# Refining a nanobody against antibiotic biosynthesis monooxygenase

The target was an antibiotic biosynthesis monooxygenase from Gammaproteobacteria.

Target sequence: MSQILKNLPVGSYAVIFPSISSGVDEEGHEKMLAELYGRVQEIEGFLGLESAPGSPFKLAVAYFDSLESINTWRQNSKHIAAKEKARSTWLEDWQIRICRIEDIYGK

Starting nanobody, numbered sequentially along the chain: EVQLVESGGGQVETGGSLRLSCQASGSISDFEFMAWFRQRPGKEREFVATIFNSRGSTTYGSSVKGRFTISRDNAKSTVYLQMNSLKPEDTAVYYCYAFGSGYSSWGQGTQVTVSS

The predicted pose of the binder on its target:
């Protein structure tokens, strides 16, 4: 069941990850995603993750309390993802945008 | 929140088999994926197996591929891990994990001990 994350504090960080799948080795890609998503839970300062799954376009946003916690995850995820070459196999295109949340409102 | 409860752990001899179950308090068909992780003594928690909801596709960690099978029963809201040809190095606490957007949960873990 999809939910909107609640109780994110103003001043936390969003790591926005749009990507377009290449269609190559989808099973390997799914393995790496499951490993990364499970392992990010162990990062001190991780606040949650929202995703819109899809093919070929996917959007994921991970939330962290600080740039330090993002950097810890960046180093951890490089180890798990087995380098940049793996991303070039699975993804036709992608970006990572690191944003600080200045305001939150809604239901 | 969805609660996950693992069961089926225990002691077994090398070469034996066990089936772990992970029962969710709600529908598992709504998660993007469910997975098993394990934590061996003195080691970090490591990936074991995953099943994705969209296609039912499954993948495995290299150390368990060919020996372990992940499966699900949506009517029972349960994910299984069939563990065959068990080795002493499979001794660990096994954790169930469920992920959906804005929503993830870990189980409390179930101990598996493989004696030589």
């Amino acid at each position: 069941m999809s939910q909107i994350l609640k109780n994110l504090p103003v001043g936390s960080y969003a790591v926005i990850f749009p990507s377009i799948s290449s269609g190559v080795d989808e099973e390997g890609h799914e393995k790496m995603l499951a490993e990364l998503y499970g392992r990010v839970q162990e990062i001190e300062g991780f606040l949650g993750l929202e995703s819109a799954p899809g093919s070929p376009f996917k959007l994921a946003v991970a939330y962290f309390d600080s740039l330090e916690s993002i950097n810890t995850w960046r180093q951890n995820s490089k180890h798990i993802a087995a380098k940049e070459k793996a991303r070039s196999t699975w993804l036709e295109d992608w970006q990572i945008r690191i944003c600080r949340i200045e305001d939150i409102y809604g239901k | 929140e969805v609660q996950l409860v693992e069961s089926g752990g225990g002691q077994v001899e090398t070469g034996g088999s066990l089936r772990l179950s992970c029962q969710a308090s709600g529908s598992i068909s709504d998660f993007e994926f469910m997975a098993w992780f394990r934590q061996r003594p003195g080691k970090e928690r490591e990936f074991v197996a995953t099943i994705f909801n969209s296609r039912g596709s499954t993948t495995y960690g290299s150390s368990v591929k060919g020996r372990f099978t992940i499966s699900r029963d949506n009517a029972k809201s349960t994910v299984y891990l069939q563990m065959n040809s068990l080795k002493p190095e499979d001794t660990a606490v096994y954790y169930c994990y469920a992920f959906g957007s804005g929503y993830s949960s870990w189980g409390q873990g179930t101990q598996v001990t493989v004696s030589s």

All structures and changes in binding described here were predicted by computation, and none was measured.

## Candidate 1: F99I

The binder was changed by F99I, and the prediction was a large loss of binding. In the starting design, CDR3 residue Phe99 lay against the target's helical Tyr37 and its strand residues Leu49 and Ser51. With isoleucine, no reliable complex could be modelled. A shorter, branched side chain probably could not span helix and strand as the flat ring did, so the starting design remained the current lead.

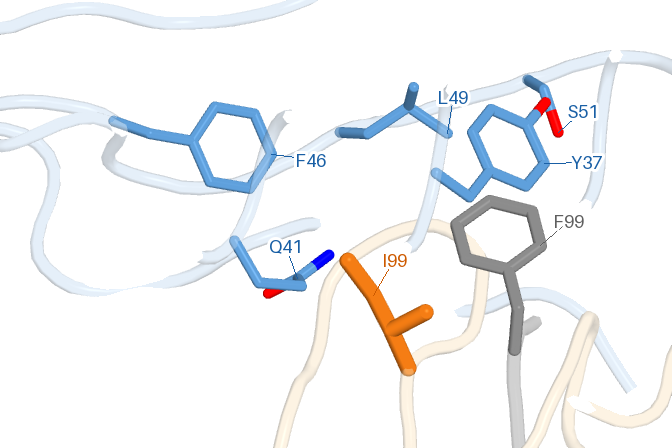
F99I near target Tyr37, Leu49 and Ser51, with the old side chain in gray, the new one in orange and target residues in blue. Only one of the repeated predictions is pictured each time, with dashes for its possible hydrogen bonds; the text follows the consensus of the predictions, so the two can differ.

## Candidate 2: S57P

Put simply, S57P was predicted to make the binder stick much less tightly. Ser57 in CDR2 had formed a hydrogen bond with Glu30 on the target helix, whereas proline only grazed Glu27 and Glu30. Proline has no hydrogen to donate and also restricts the backbone, and either could account for the loss.

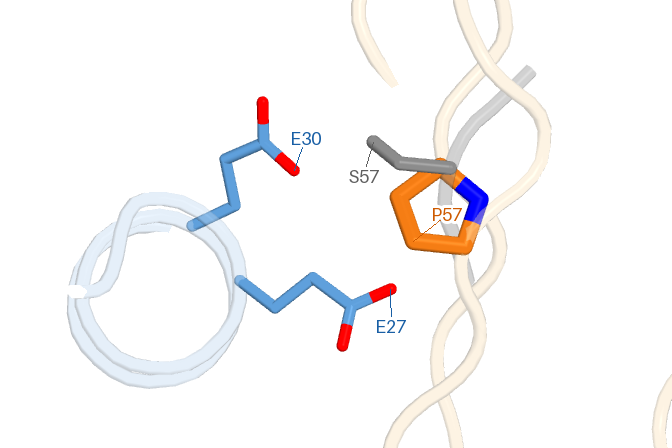
S57P beside target Glu27 and Glu30.

## Candidate 3: S104N

The complex bearing S104N was predicted to be far looser than that of the current lead. Ser104 in CDR3 had been hydrogen-bonded to the target's Gln41, and the variant's placement was too uncertain to interpret. Asparagine can also form hydrogen bonds, so its greater bulk or different geometry may have been the obstacle.

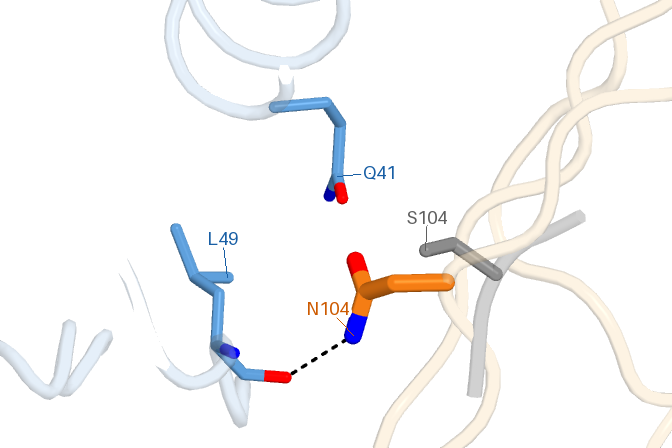
S104N with target Gln41 and Leu49.

## Candidate 4: Y97L

In the Y97L variant, the predicted interaction with the target was weakened. Tyr97 in CDR3 had covered target Tyr37, Gly38 and Gln41, forming hydrogen bonds to the Tyr37 backbone and to Gln41. Leucine kept only a contact with Gln41.

The binder also shifted. Its Phe99 reached target Gln41, but its Glu32 lost polar links to target Ser51 and Lys58, and its Phe37 left target Glu35. This suggested that the broad ring helped seat the whole binder on the helix.

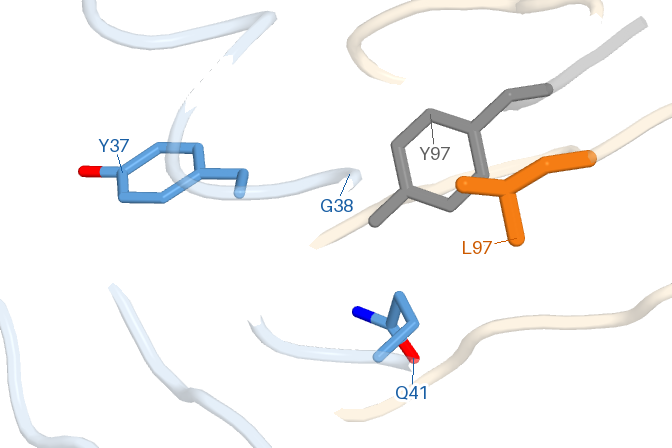
Y97L beside target Tyr37, Gly38 and Gln41.

## Candidate 5: E32F

With E32F, the expected consequence for binding was severe impairment. Glu32 in CDR1 had formed a hydrogen bond with target Ser51, rested against Pro53 and made a salt bridge with Lys58. The variant gave no dependable model of the complex. Phenylalanine can neither pair with a charge nor supply that hydrogen bond, which probably made it a poor match for this polar patch.

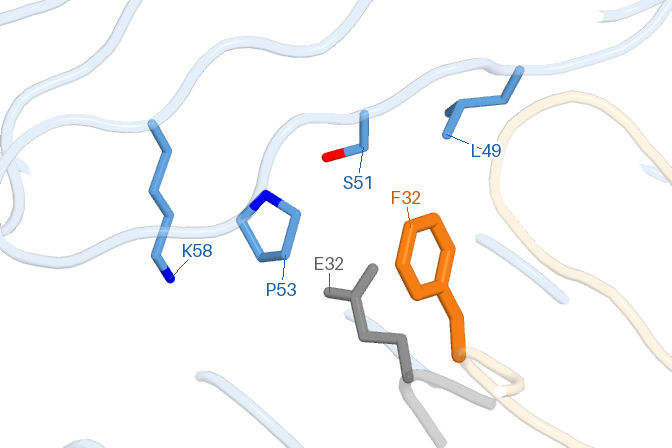
E32F among target Ser51, Pro53 and Lys58.

## Candidate 6: S101L

S101L was predicted to loosen the binder's grip greatly. Ser101 in CDR3 had nestled against target Glu50 and Ser51, with a hydrogen bond to the Ser51 backbone and a main-chain hydrogen bond to Gln3. The leucine variant could not be placed with certainty. Where backbones approach so closely, a bulky side chain without a hydroxyl was probably hard to accommodate.

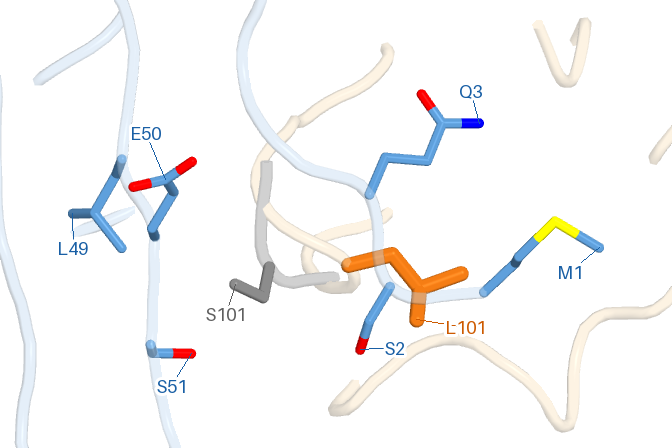
S101L, laid onto the earlier design's pose, near target Gln3, Glu50 and Ser51.

## Candidate 7: F33L

The modelled complex with F33L was likely much looser than with the current lead. Leucine at this CDR1 position still touched Ala34 and Tyr37 of the target helix, as phenylalanine had, although the binder's Phe37 lost contact with target Glu35. These differences hardly explained so large a drop. The ring may have filled the space more completely or supported neighboring binder residues.

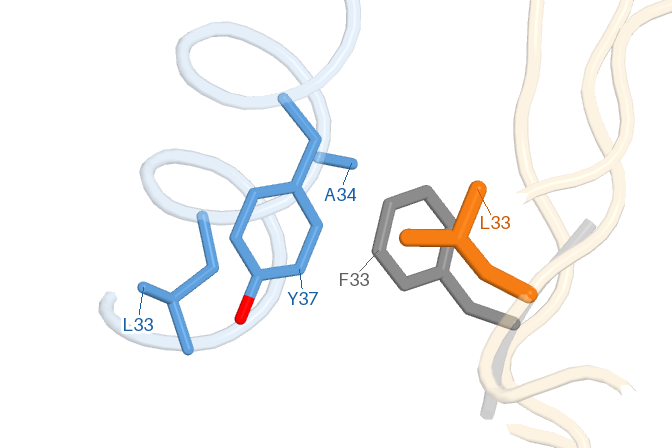
F33L beside target Leu33, Ala34 and Tyr37.

## Candidate 8: F99P

In the F99P variant, the computed interaction was greatly weakened. Proline replaced the ring that had met target Tyr37, Leu49 and Ser51, and no trustworthy binding arrangement emerged. As with isoleucine, the likely problem was lost reach and surface, here perhaps compounded by a constrained CDR3 backbone.

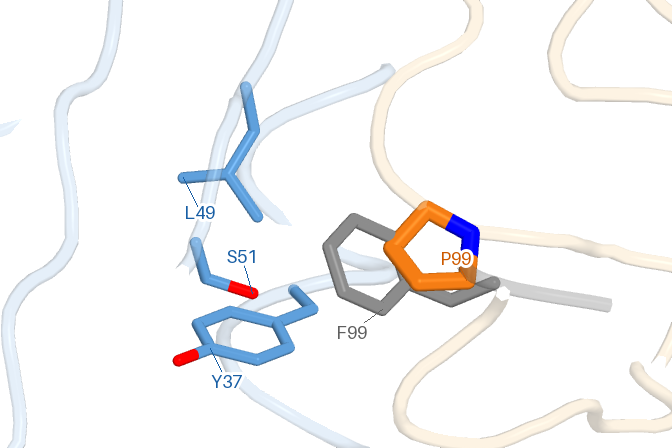
F99P with target Tyr37, Leu49 and Ser51.

## Candidate 9: F52I

The replacement F52I led to a predicted impairment of binding. Phe52 in CDR2 had leaned against target Glu30. Isoleucine did too, but the binder's Ser57 lost its hydrogen bond to that glutamate. The aromatic ring may therefore have provided a snug fit against the helix that also helped align nearby polar groups.

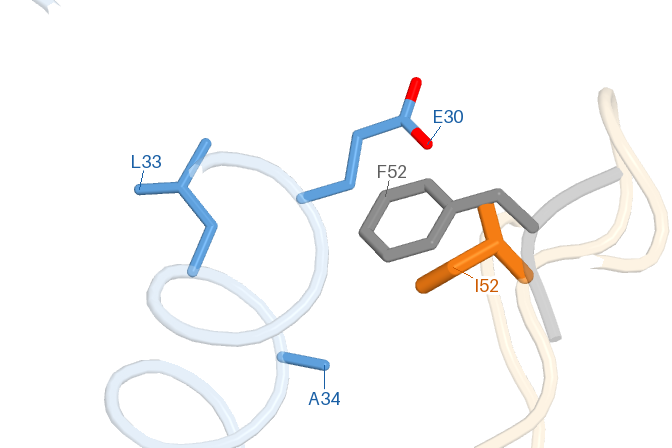
F52I near target Glu30, Leu33 and Ala34.

## Candidate 10: S54R

Put simply, S54R was expected to leave the binder sticking about as before. Ser54 in CDR2 had no consistent contact with the target, and arginine merely brushed the target's Gly54 and Ser55. Meanwhile, the binder's Thr59 lost contact with target Lys31. The added charge found no acidic partner and apparently offered little, so it was not carried forward.

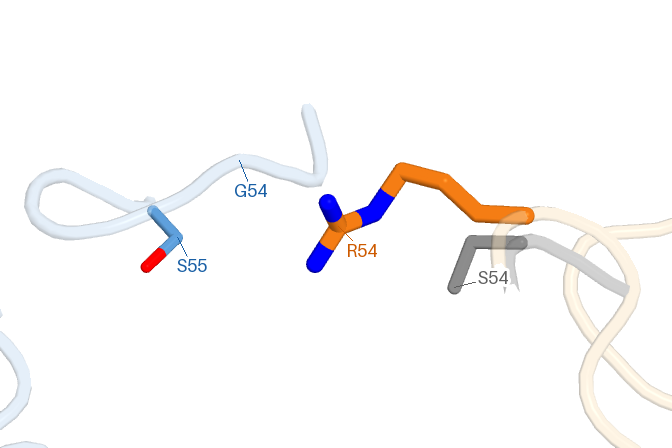
S54R near target Gly54 and Ser55.

## Candidate 11: F52L

The complex bearing F52L was predicted to be looser than that of the current lead. Leucine kept the contact with target Glu30 and added Ala34, but the binder moved. Its Phe47 gained target Arg39, while its Glu32 lost the salt bridge to Lys58, its Phe33 left Ala34 and its Phe37 left Glu35. Together with the isoleucine result, this suggested that position 52 needed the ring's shape as well as its hydrophobicity.

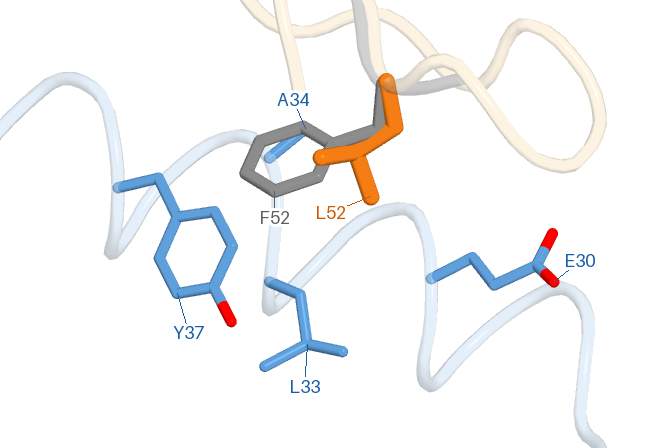
F52L near target Glu30 and Ala34, with the old binder laid onto the new pose.

## Candidate 12: G100A

In the G100A variant, the predicted interaction with the target was strengthened. Gly100 in CDR3 had only skimmed target Leu49. Alanine instead met the target's N-terminal Met1, and the binder's Val2 and Phe31 also came into contact with that methionine.

The added methyl group plausibly completed a small hydrophobic cradle for Met1. Alanine is also less flexible than glycine and may have steadied the loop. This variant became the current lead.

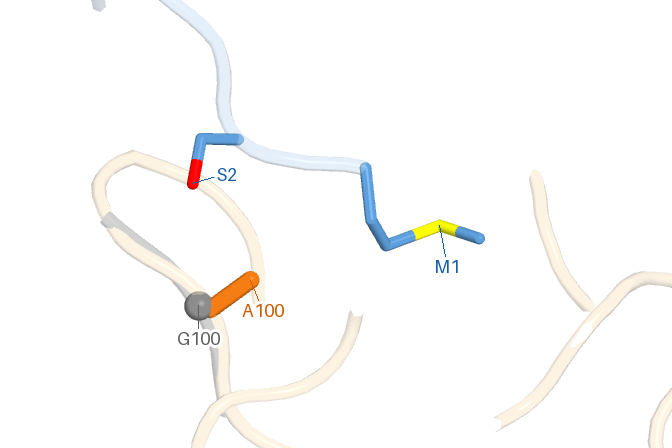
G100A beside target Met1 and Ser2.

## Candidate 13: F52R

When F52R was added to the current lead, predicted binding fell sharply. Arginine retained phenylalanine's contact with target Glu30 and formed a salt bridge to it, but the binder's Ser57 lost its hydrogen bond to the same residue. An exposed salt bridge often yields little, because both charges must shed water to form it. Here it apparently could not make up for the missing ring.

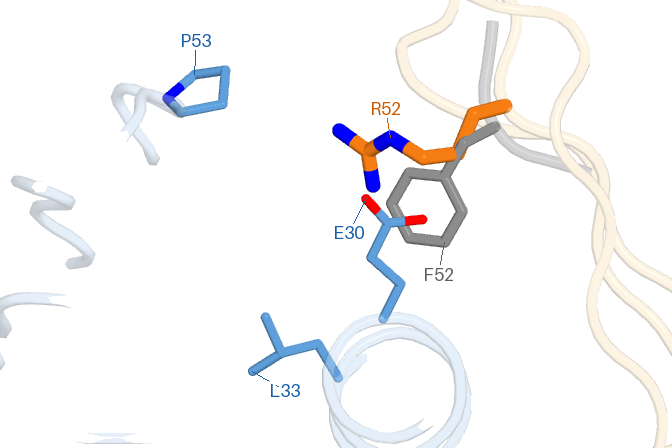
F52R with target Glu30, Leu33 and Pro53.

## Candidate 14: D30E

D30E was predicted to leave the binder holding on about as tightly as before. In the current lead, Asp30 of CDR1 rested against target Met1. The longer glutamate kept that contact and formed a hydrogen bond to the Met1 backbone. A bond to a presumably mobile chain end may be worth little, and the replacement was not kept.

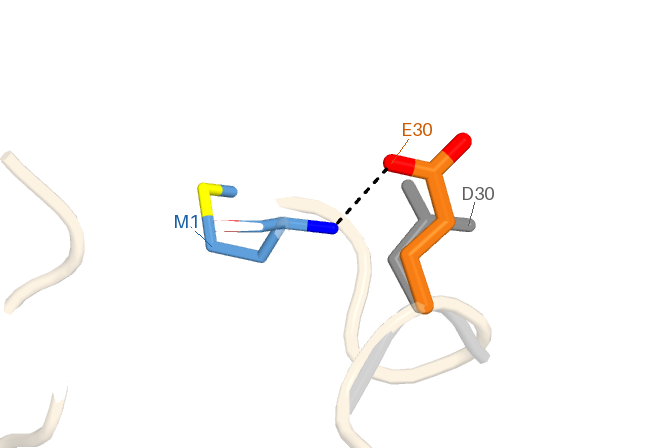
D30E beside target Met1.

## Candidate 15: D30G

The modelled complex with D30G was likely no tighter or looser than with the current lead. Removing the aspartate side chain left only a glancing contact with target Met1. Since lengthening and removing it had both been tolerated, this side chain seemed to contribute little. The current lead retained Asp30.

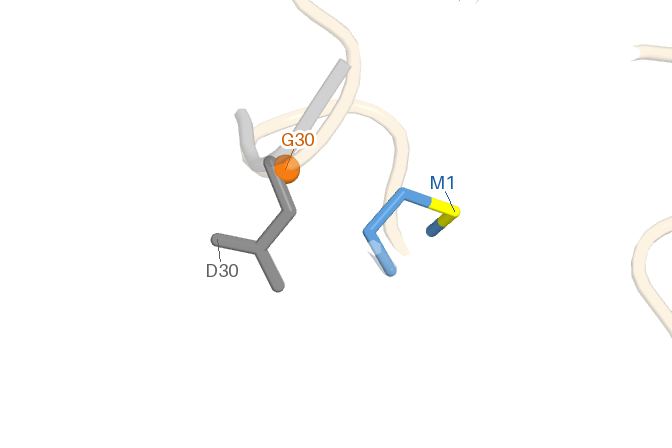
D30G beside target Met1.

## Candidate 16: F99V

In the F99V variant, the expected interaction was far weaker. Phe99 in the current lead bridged target Tyr37 and Leu49, while the valine variant had no well-defined position on the target. Isoleucine, proline and valine had now fared alike, which pointed to a need for a large, flat side chain between helix and strand.

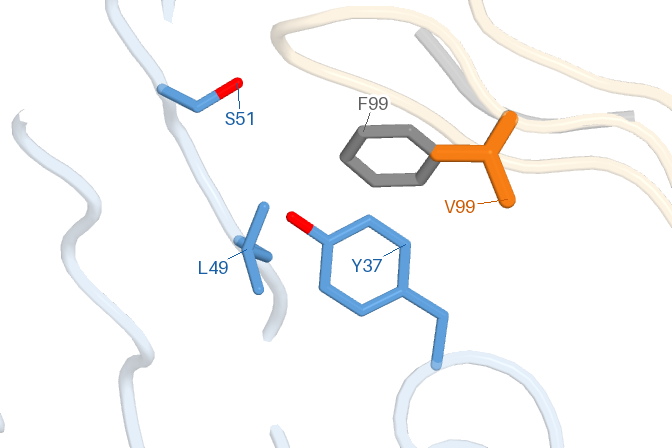
F99V with target Tyr37, Leu49 and Ser51.

## Candidate 17: Y97F

The binder was changed by Y97F, and the prediction was enhanced binding. Phenylalanine preserved the contacts with target Tyr37, Gly38 and Gln41 while giving up tyrosine's hydrogen bonds. The binder's framework residue Arg45 also gained a close contact with target Glu42.

Comparison with Y97L suggested that the ring was the valuable part of this residue. A partly buried hydroxyl can cost more in lost hydration than its hydrogen bonds repay, which may have been the case here. The variant, carrying Y97F/G100A, became the current lead.

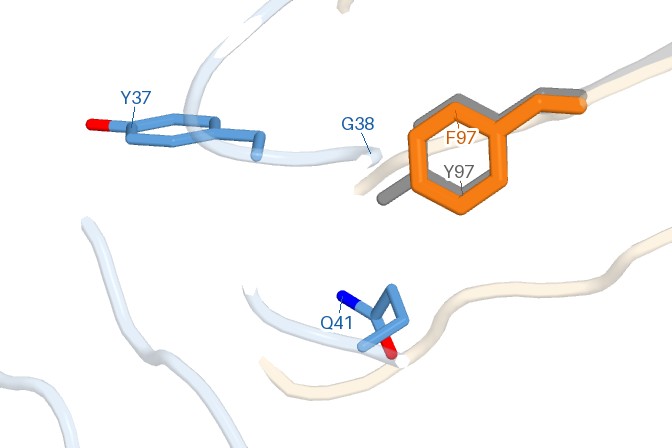
Y97F beside target Tyr37, Gly38 and Gln41.

## Candidate 18: G102D

Put simply, G102D was predicted to make the binder stick far less tightly. Gly102 in CDR3 had formed a main-chain hydrogen bond with Leu49 of the target strand, and the aspartate variant yielded no credible complex. Glycine permits close approach and unusual backbone angles. Aspartate may have disrupted either, while also bringing a negative charge near target Glu50.

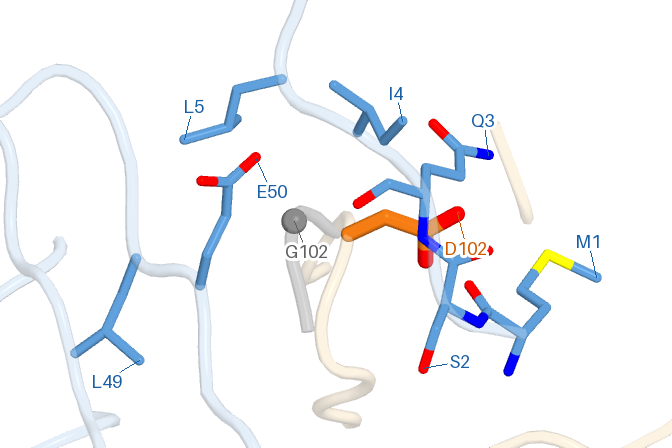
G102D, laid onto the earlier design's pose, near target Gln3, Leu5, Leu49 and Glu50.

## Candidate 19: D30E

The complex bearing D30E, this time on the Y97F/G100A background, was predicted to be about as tight as that of the current lead. Here the binder's Asp30 both rested against target Met1 and shared a main-chain hydrogen bond with it. Glutamate kept only the hydrogen bond, which requires no particular side chain. Position 30 again appeared tolerant, and the replacement was not adopted.

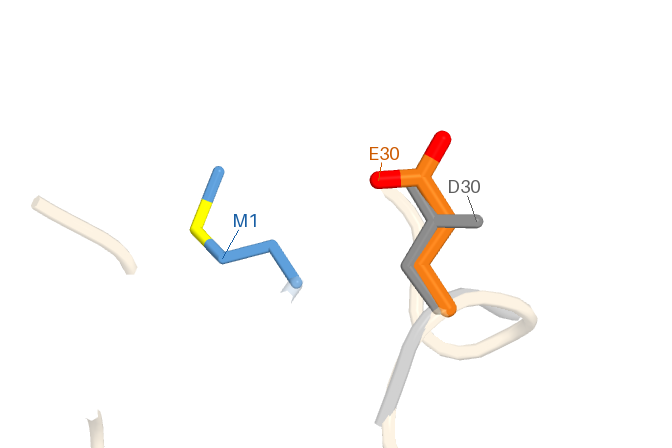
D30E next to target Met1.

## The resulting design

The best design overall carried Y97F/G100A. Its interface was modelled with confidence, and it was predicted to bind far more tightly than the starting nanobody.

Final sequence: EVQLVESGGGQVETGGSLRLSCQASGSISDFEFMAWFRQRPGKEREFVATIFNSRGSTTYGSSVKGRFTISRDNAKSTVYLQMNSLKPEDTAVYYCFAFASGYSSWGQGTQVTVSS

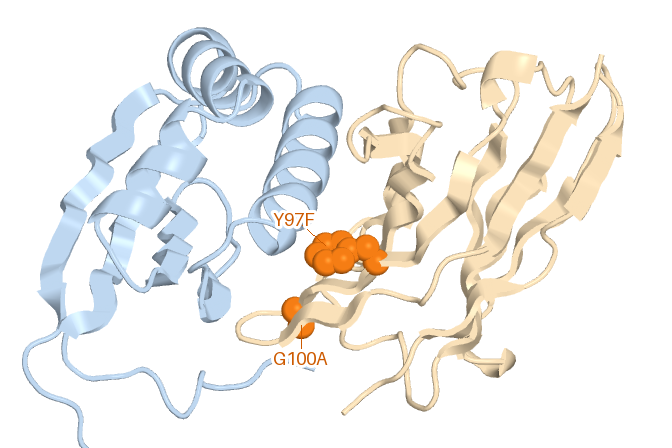
The whole final complex, with the target in pale blue, the binder in pale orange and the side chains that differ from the start as orange spheres.

## What this target wants from a binder

The predictions favored aromatic rings along the target helix: binder Phe52 against Glu30, Phe33 against Ala34 and Tyr37, Phe97 over Tyr37, Gly38 and Gln41, and Phe99 between Tyr37 and strand residue Leu49. Every nonaromatic replacement tried at these positions lowered predicted binding, and at position 97 phenylalanine was preferred to tyrosine.

Where CDR3 met the target's strand and N-terminus, the models favored small residues: Ala100 against Met1, Ser101 beside Glu50 and Ser51, and Gly102 at Leu49. They also favored keeping the binder's Glu32 paired with target Ser51 and Lys58, Ser57 with Glu30, and Ser104 with Gln41. Binder framework residues Phe37, Glu44, Arg45, Phe47 and Trp106 lined the helix too, although their importance went untested. Positions 30 and 54 tolerated the replacements tried, without predicted gain.

The predictions argued against trading away the rings, adding bulk at binder positions 101, 102 or 104, or putting nonpolar residues at 32 or 57. They also cautioned against judging a replacement by a new hydrogen bond or salt bridge alone, since fit appeared to matter more.